# Reading a Nanobody Interface on Nuclear RNA Export Factor 2

What are we trying to bind? The target is Nuclear RNA export factor 2, as a Panoramix fusion, from *Drosophila melanogaster*; the chain shown may be only one domain of it. In the fly, this protein helps silence transposons.

Target sequence: SQAEEDSLDVKDHKLLLFQEVTGLISTWVTSIVEEADWDFERALKLFIQKNADHEIPDLAFAKLGSHMNTVNLSKADKRSLAVARAELVLEQIQQKAN

What does the site look like? It is mostly helical. Acidic residues (D9, D12, E34) lie among oily ones (L15, L16, V29) and small polar ones (S26, T27, T30), with a basic K63 at one side.

The binder is a nanobody, a single antibody domain that usually reaches its target through three loops, CDR1 to CDR3. Its residues are numbered straight along the chain.

Starting nanobody: QVQLVESGGGLVQAEGSLRLSCLVSGDISDDYFLGWYRQAPGKQREFVARITSGDSTSYADSVRGRFTISKDNSKKTLYLQMGSLQPEDTAVYYCRLLGRGSYWGQGTQVTVSS

Co-folded model of the target and the binder:
């Protein structure tokens, strides 16, 4: 982002980044990030857990295809892509923490 | 292009109330985050409250229970109802839209006298 955005609220950045990774609509993004107490790693883990527990409806993944070449993917395919992306990012975070 | 215009600021006595408005115009996405932020003299801009297109709300700890964020989709207006105002609430208040882009309003001054 621009230098102006670099001086902005860290929480807004986490919301945008989490939405970018998961493709979730804004209401689901805020719900998960807040439950994770704004810890990005915890938010990713919580997303994966909630998805595995069938807590997230297919309609929540509406943002994944909005600006990508994923417009032809079914909602189930968008869910699978979102989980795969979240797992990759989580792995990267965990490797750097070691 | 998107424009945000705040209004409703002013001078108020401690323990008083004000209602801020933010008129949102232009082509916005159907999924977004709208928020209020404030900047006191000599301090960094800080988060106050946020509402999503789905009406989920969040508040900074310093304002929880005193401020209420809301919106009226038909009027394309974001509101901040501020109650139990204290001198430390004195700041320029800004609205912000996060969605397909990031947009800020020009700000409205709130001054709380003791």
């Amino acid at each position: 982002s621009q230098a102006e955005e670099d001086s902005l609220d860290v929480k807004d950045h986490k919301l945008l980044l989490f939405q970018e990774v998961t493709g979730l609509i804004s209401t689901w993004v805020t719900s998960i990030v807040e439950e994770a107490d704004w810890d990005f790693e915890r938010a990713l883990k919580l997303f994966i857990q909630k998805n595995a527990d069938h807590e997230i409806p297919d309609l929540a993944f509406a943002k994944l295809g909005s600006h990508m070449n994923t417009v032809n993917l079914s909602k189930a395919d968008k869910r699978s892509l979102a989980v795969a992306r979240a797992e990759l990012v989580l792995e990267q975070i965990q490797q750097k923490a070691n | 292009q998107v424009q945000l215009v705040e209004s409703g600021g002013g001078l108020v006595q401690a323990e008083g109330s004000l209602r801020l408005s933010c008129l949102v115009s232009g082509d916005i996405s159907d999924d977004y985050f709208l928020g209020w932020y404030r900047q006191a003299p000599g301090k960094q801009r800080e988060f106050v409250a946020r509402i999503t297109s789905g009406d989920s709300t969040s508040y900074a700890d310093s304002v929880r229970g005193r401020f209420t964020i809301s919106k009226d989709n038909s009027k394309k207006t974001l509101y901040l109802q501020m109650g139990s105002l204290q001198p430390e609430d004195t700041a320029v208040y800004y609205c912000r839209l996060l969605g397909r882009g990031s947009y800020w309003g020009q700000g409205t001054q709130v001054t709380v006298s003791s």

How does it hold on? In CDR1, D31 and F33 meet the stretch around S26, and Y32 adds a backbone hydrogen bond to S26. In CDR2, R50 pairs with D12, while T52, S53 and S58 hydrogen-bond to T27, S26 and E34. In CDR3, R96 also pairs with D12, and L98 rests on D12 and L16. Framework residue Y37 hydrogen-bonds to D12.

All the structures and rankings here are computed, not measured, so every statement about binding is a forecast.

## T52N

T52, in CDR2, lies against the target's S26 and T27 and hydrogen-bonds to T27. Asparagine is also polar; can it take over?

The variant ranks far lower than the starting design, which stays the working design. The model finds no placement it trusts, so there are no new contacts to read. Asparagine can still hydrogen-bond, so the likelier problem is its different size and shape.

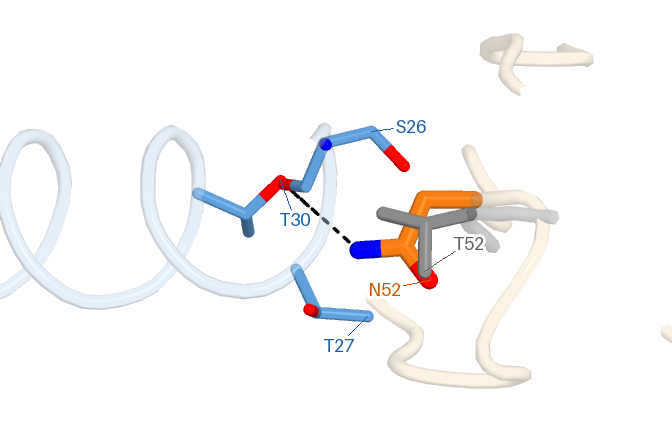
T52N in close-up, with the old side chain in gray, the new one in orange and target residues S26, T27 and T30 in blue. These views use one predicted model apiece and draw its polar contacts as dashes; the text counts only contacts that most of the models share.

## F33P/L98P

Now two loops change at once. F33 in CDR1 covers the target's L15, S26, V29 and T30; L98 in CDR3 covers D12 and L16. What happens when both become proline?

Predicted affinity decreases sharply, and the working design is unchanged. Neither proline has a dependable position at the interface. Proline restricts the backbone and is smaller than either original, which may disturb both loops, but this round cannot say which substitution matters more.

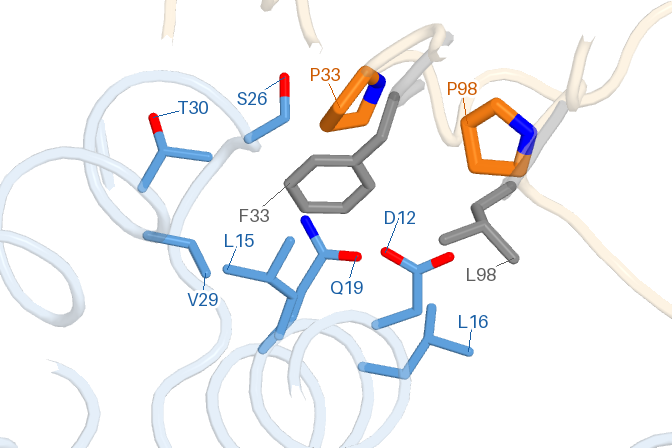
F33P and L98P, laid onto the earlier design's pose, near target residues D12, L15, L16, Q19, S26, V29 and T30.

## L98H

Take L98 alone, with its contacts to D12 and L16. Could histidine, a ring that might interact with an acid, serve as well as leucine?

It scores far below the working design, which carries on without it. No reliable pose emerges. Histidine is more polar than leucine, so it is probably a poorer partner for the oily L16.

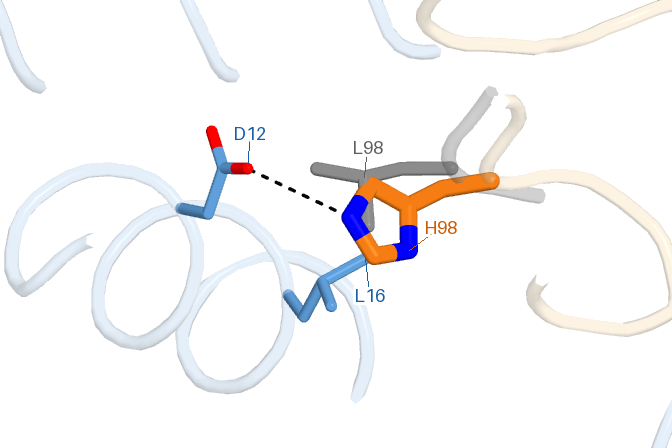
L98H in close-up, with target residues D12 and L16.

## F33D/S58I

Here an oily residue turns acidic and a polar one turns oily. F33 packs against L15, S26, V29 and T30; S58, in CDR2, hydrogen-bonds to the target's E34. Does the trade pay?

The pair is predicted to impair binding severely, and the working design stands. The model cannot place the variant with confidence. A charge facing L15 and V29 is a plausible cause, as is the loss of a polar group near E34; the round does not separate them.

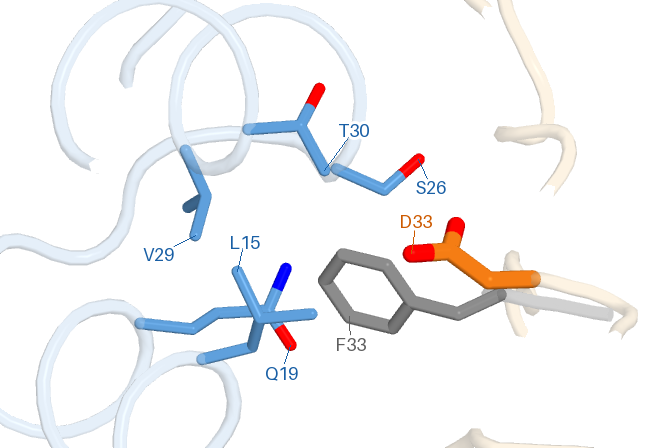
F33D, laid onto the earlier design's pose, near target residues L15, Q19, S26, V29 and T30.

## F33M

If F33 sits on L15, S26, V29 and T30, is any large oily side chain enough? Methionine puts that to the test.

The variant ranks far lower, and F33 remains. Again the binding pose is too uncertain to interpret. Methionine is oily but not aromatic, which suggests that this spot needs more than greasiness.

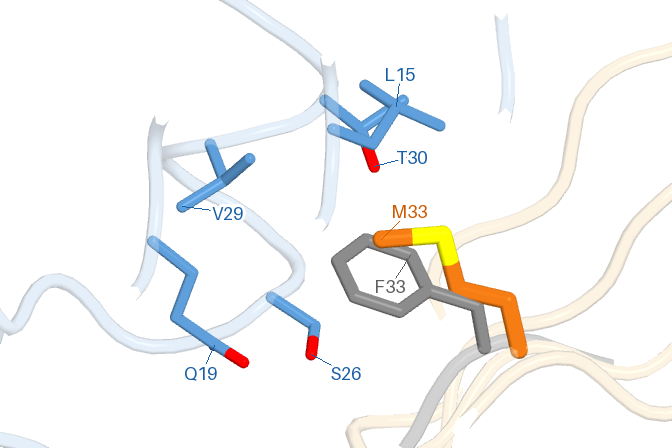
F33M in close-up, with target residues L15, Q19, S26, V29 and T30.

## S56G

S56, in CDR2, makes only slight contact with the target's T27 and T30. What is lost if its side chain is removed?

Almost nothing: the score is level with the working design, and S56 is kept. G56 still grazes T27. The serine side chain was probably contributing little.

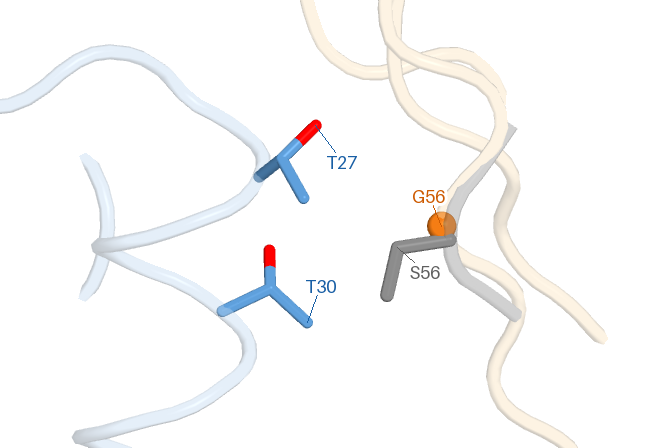
S56G in close-up, with target residues T27 and T30.

## G99T

G99, in CDR3, has no steady contact with the target. What might a threonine do there?

This variant scores above the working design and replaces it, so T99 is carried forward. The new contact is only a light touch on the target's L16. That may help a little, but it seems a thin explanation for the gain.

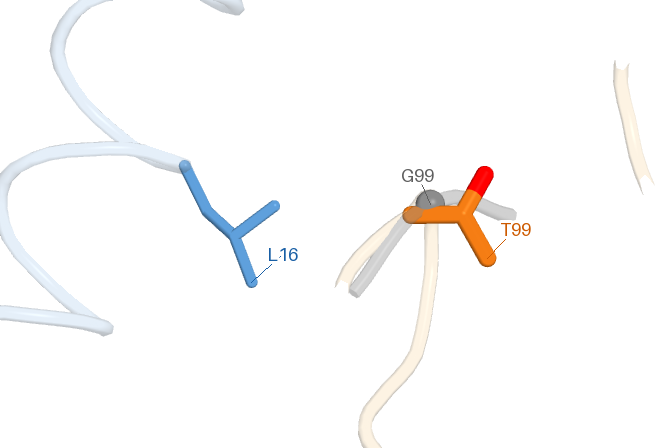
G99T in close-up, with target residue L16.

## L98G

Back to L98, next door to the new T99 and still resting on D12 and L16. What if its side chain is taken away entirely?

Predicted affinity drops steeply, and L98 stays. No trustworthy interface is left to describe. Glycine has no side chain with which to cover L16, the simplest likely reason.

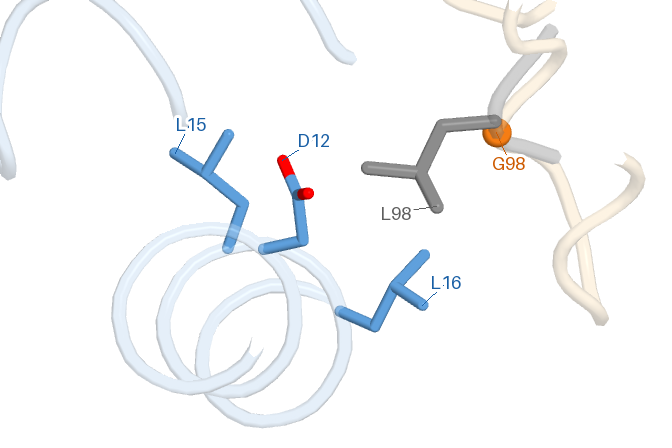
L98G in close-up, with target residues D12, L15 and L16.

## F33R

The target has acidic residues, so might a positive charge be welcome at position 33, where phenylalanine meets L15, S26, V29 and T30?

The substitution ranks far lower and is dropped. The modelled pose is not one to rely on. The neighbors listed for F33 are oily or uncharged, so arginine probably places its charge where nothing balances it.

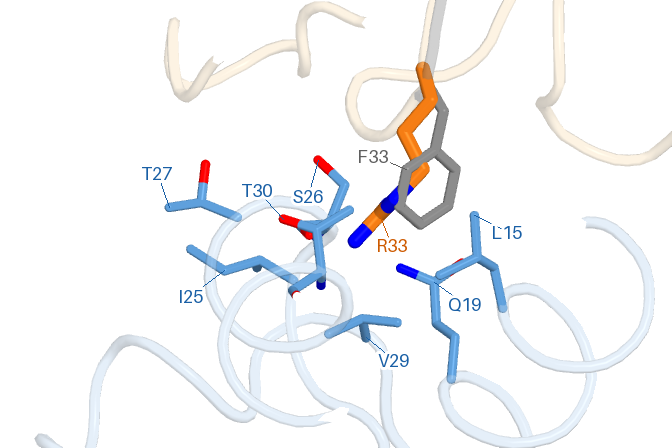
F33R, laid onto the earlier design's pose, near target residues L15, Q19, I25, S26, T27, V29 and T30.

## T52L/S58R

Two CDR2 residues change together. T52 touches S26, T27 and T30 and hydrogen-bonds to T27; S58 hydrogen-bonds to E34. Can leucine's bulk and arginine's charge do better?

The pair scores far below the working design, which is retained. Neither new side chain settles into a believable contact. Leucine cannot replace the side-chain hydrogen bond to T27, but arginine's share of the damage remains unknown.

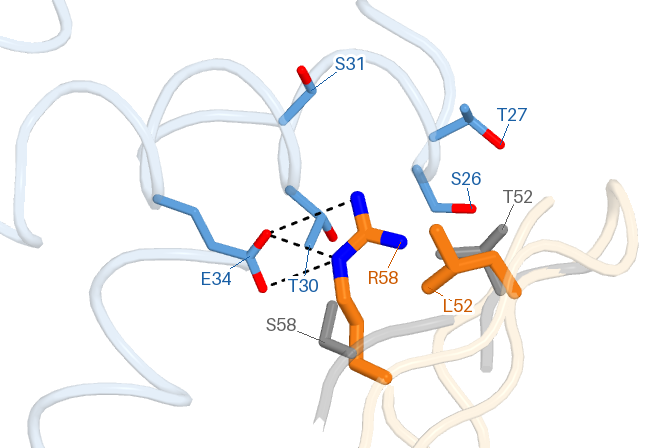
T52L and S58R in close-up, with target residues S26, T27, T30, S31 and E34.

## S58H

What if S58, the hydrogen-bonding partner of E34, becomes the larger histidine on its own?

It is predicted to impair binding, though not drastically, and S58 stays. H58 keeps the hydrogen bond to E34 and even packs against it. The contacts therefore don't explain the drop; a poorer fit for the bulkier ring is one possibility.

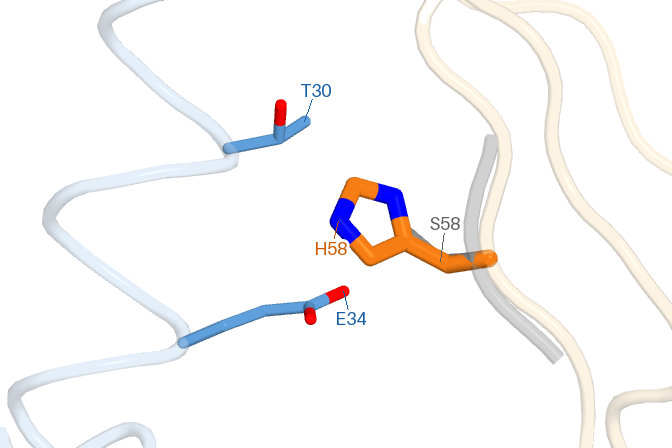
S58H in close-up, with target residues T30 and E34.

## S58N/T99G

This round swaps S58, bonded to E34, for asparagine, and returns T99, which lightly touches L16, to glycine. Does the design tolerate both?

It ranks far lower, so S58 and T99 remain. N58 still hydrogen-bonds to E34, while G99 has no steady contact. The whole pose shifts: Y37 gains packing on D12, and S56 loses its packing on T27. That shift may matter more than either local contact, and the blame cannot be divided.

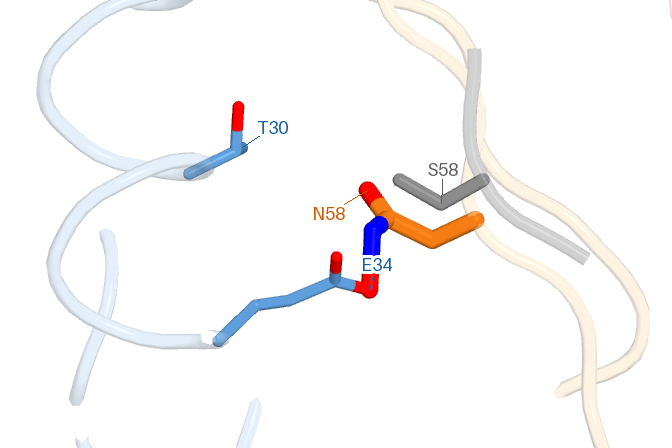
S58N in close-up, with target residues T30 and E34.

## S56K

S56 now packs on T27, with the acidic E34 nearby. What could a long, positively charged lysine do from here?

Predicted affinity increases, and K56 joins the working design. It packs on T27, T30 and S31 and forms a salt bridge with E34, although F33 loses its packing on T30. Opposite charges and longer reach offer a natural explanation.

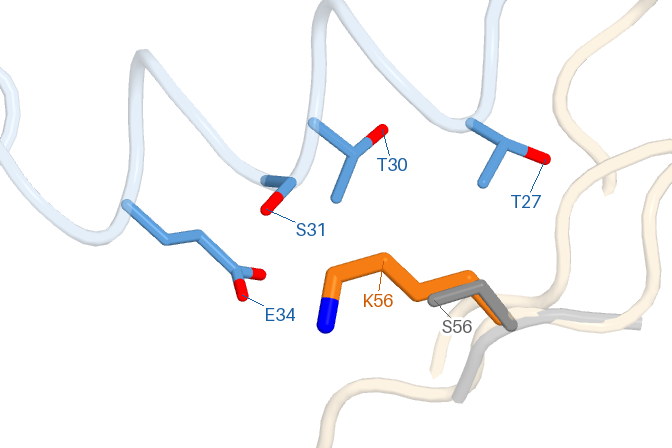
S56K in close-up, with target residues T27, T30, S31 and E34.

## K56P

How much depends on that lysine, with its packing on T27, T30 and S31 and its salt bridge to E34? Proline replaces it.

The result falls far below the working design, and K56 is kept. The model offers no firm pose. Proline has no charge to pair with E34, but since the uncharged S56 was tolerated earlier, proline's stiffness is probably part of the trouble.

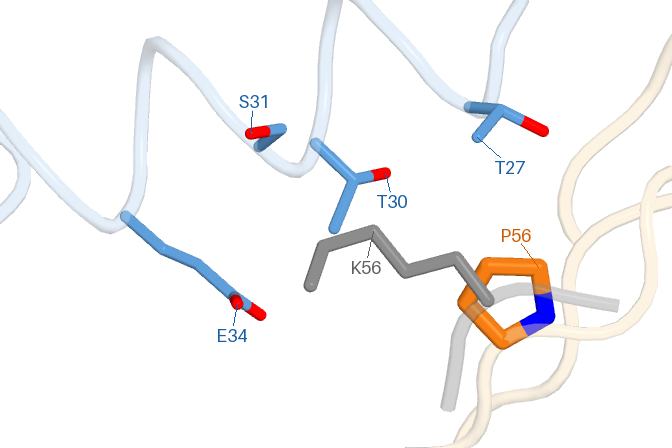
K56P in close-up, with target residues T27, T30, S31 and E34.

## F33Y/S58R

Tyrosine keeps an aromatic ring at position 33, which now packs on L15, S26 and V29. Arginine replaces S58, the partner of E34. Is this a gentler pairing?

No: it ranks far lower, and both original residues stay. The interface cannot be placed reliably. Tyrosine's added polar group or arginine's bulk could be at fault, and the round cannot tell us which.

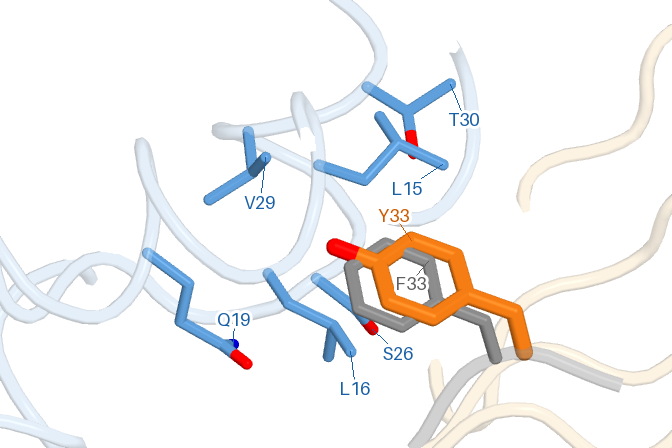
F33Y in close-up, with target residues L15, L16, Q19, S26, V29 and T30.

## D31L/F33N

D31, in CDR1, hydrogen-bonds to Q19 and S26, including S26's backbone, and packs on I25, S26 and K63. F33 packs on L15, S26 and V29. What if the acid becomes oily and the ring becomes polar?

Binding is predicted to suffer badly, and neither substitution is adopted. No dependable contacts survive. Leucine cannot supply D31's side-chain hydrogen bonds, and asparagine lacks F33's oily ring; either loss might suffice.

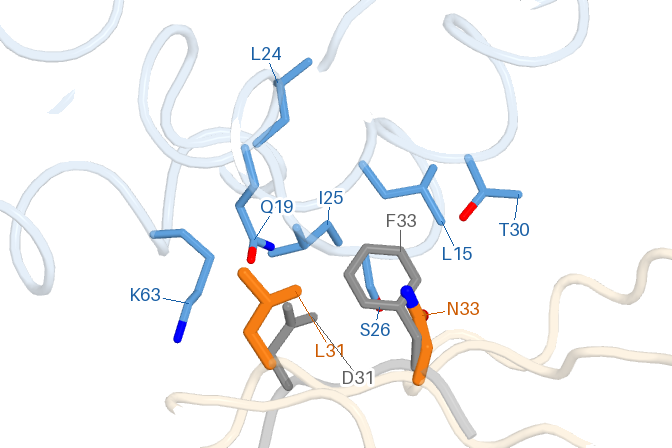
D31L and F33N, laid onto the earlier design's pose, near target residues L15, Q19, L24, I25, S26, T30 and K63.

## S58T

Threonine is serine plus one methyl group. At position 58, beside E34, does that small addition count?

Hardly: it ranks about even with the working design, which keeps S58. T58 retains the hydrogen bond to E34 and packs on it, while the binder's S29 gains a hydrogen bond to K63. These extra contacts bring no clear predicted benefit.

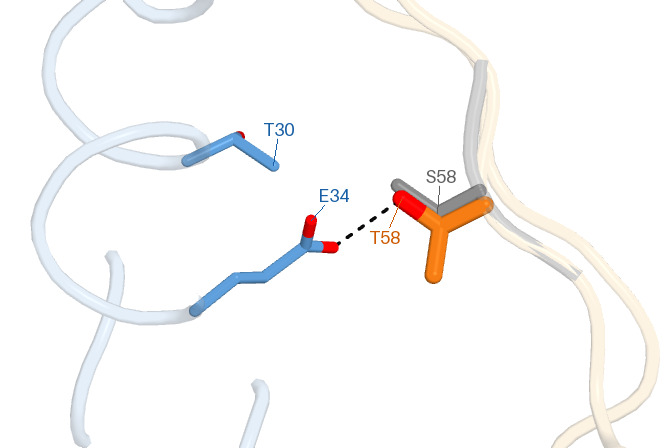
S58T in close-up, with target residues T30 and E34.

## F33W/S102G

F33 packs on L15, S26 and V29; S102, in CDR3, has no steady target contact. What follows when the first becomes tryptophan and the second glycine?

The pair scores above the working design, and both substitutions are carried forward. W33 keeps the old packing, adds Q19 and hydrogen-bonds to T30; G102 still makes no steady contact. Tryptophan's larger aromatic surface is the likelier source of the gain, but S102G was never tried apart from it.

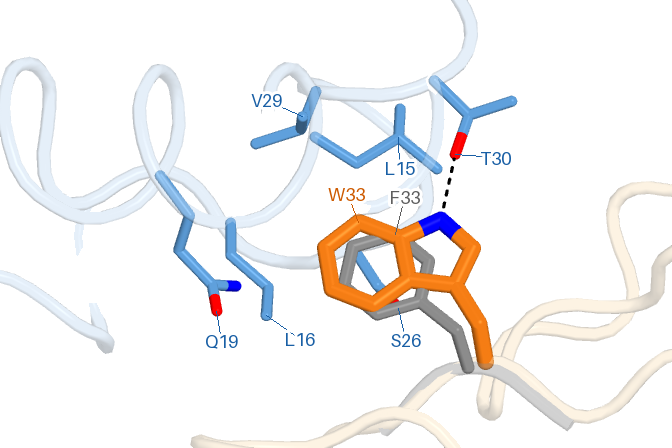
F33W in close-up, with target residues L15, L16, Q19, S26, V29 and T30.

## The design that remains

Which design stands at the end? It is the last working design, carrying F33W, S56K, G99T and S102G, and it ranks far higher than the starting one.

Final nanobody: QVQLVESGGGLVQAEGSLRLSCLVSGDISDDYWLGWYRQAPGKQREFVARITSGDKTSYADSVRGRFTISKDNSKKTLYLQMGSLQPEDTAVYYCRLLTRGGYWGQGTQVTVSS

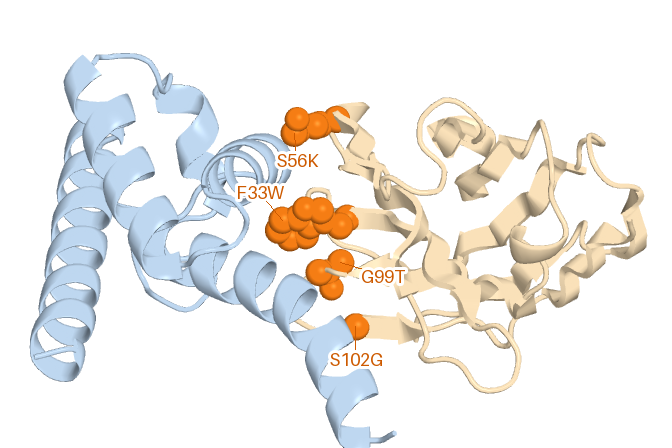
The whole final complex, with the target in pale blue, the binder in pale orange and the side chains that differ from the start as orange spheres.

## What does this target want from a binder?

At position 33, the predictions favor a large aromatic side chain over L15, S26 and V29. Tryptophan does best, though it arrived with S102G. Methionine and arginine fail alone; proline, aspartate, asparagine and tyrosine fail only in company, so their verdicts are less certain.

At position 98, keep leucine against D12 and L16. Histidine and glycine each fail alone.

Position 52 favors threonine, beside S26 and T27. Asparagine fails there alone, and leucine fails alongside another change.

At position 56, lysine is favored near T27, T30 and S31. Its salt bridge to E34 is absent from the final model, so its charge may not be the whole story. Avoid proline.

Position 58 suits a small hydroxyl side chain facing E34: serine and threonine rank alike, while histidine ranks lower. At position 99, threonine is favored over glycine, for reasons the contacts barely show.

D31, R50 and R96 appear to anchor the interface, D31 around S26 and the two arginines on the acidic D12. Keeping them is sensible, but it is an inference: the arginines were never varied, and D31 changed only together with F33.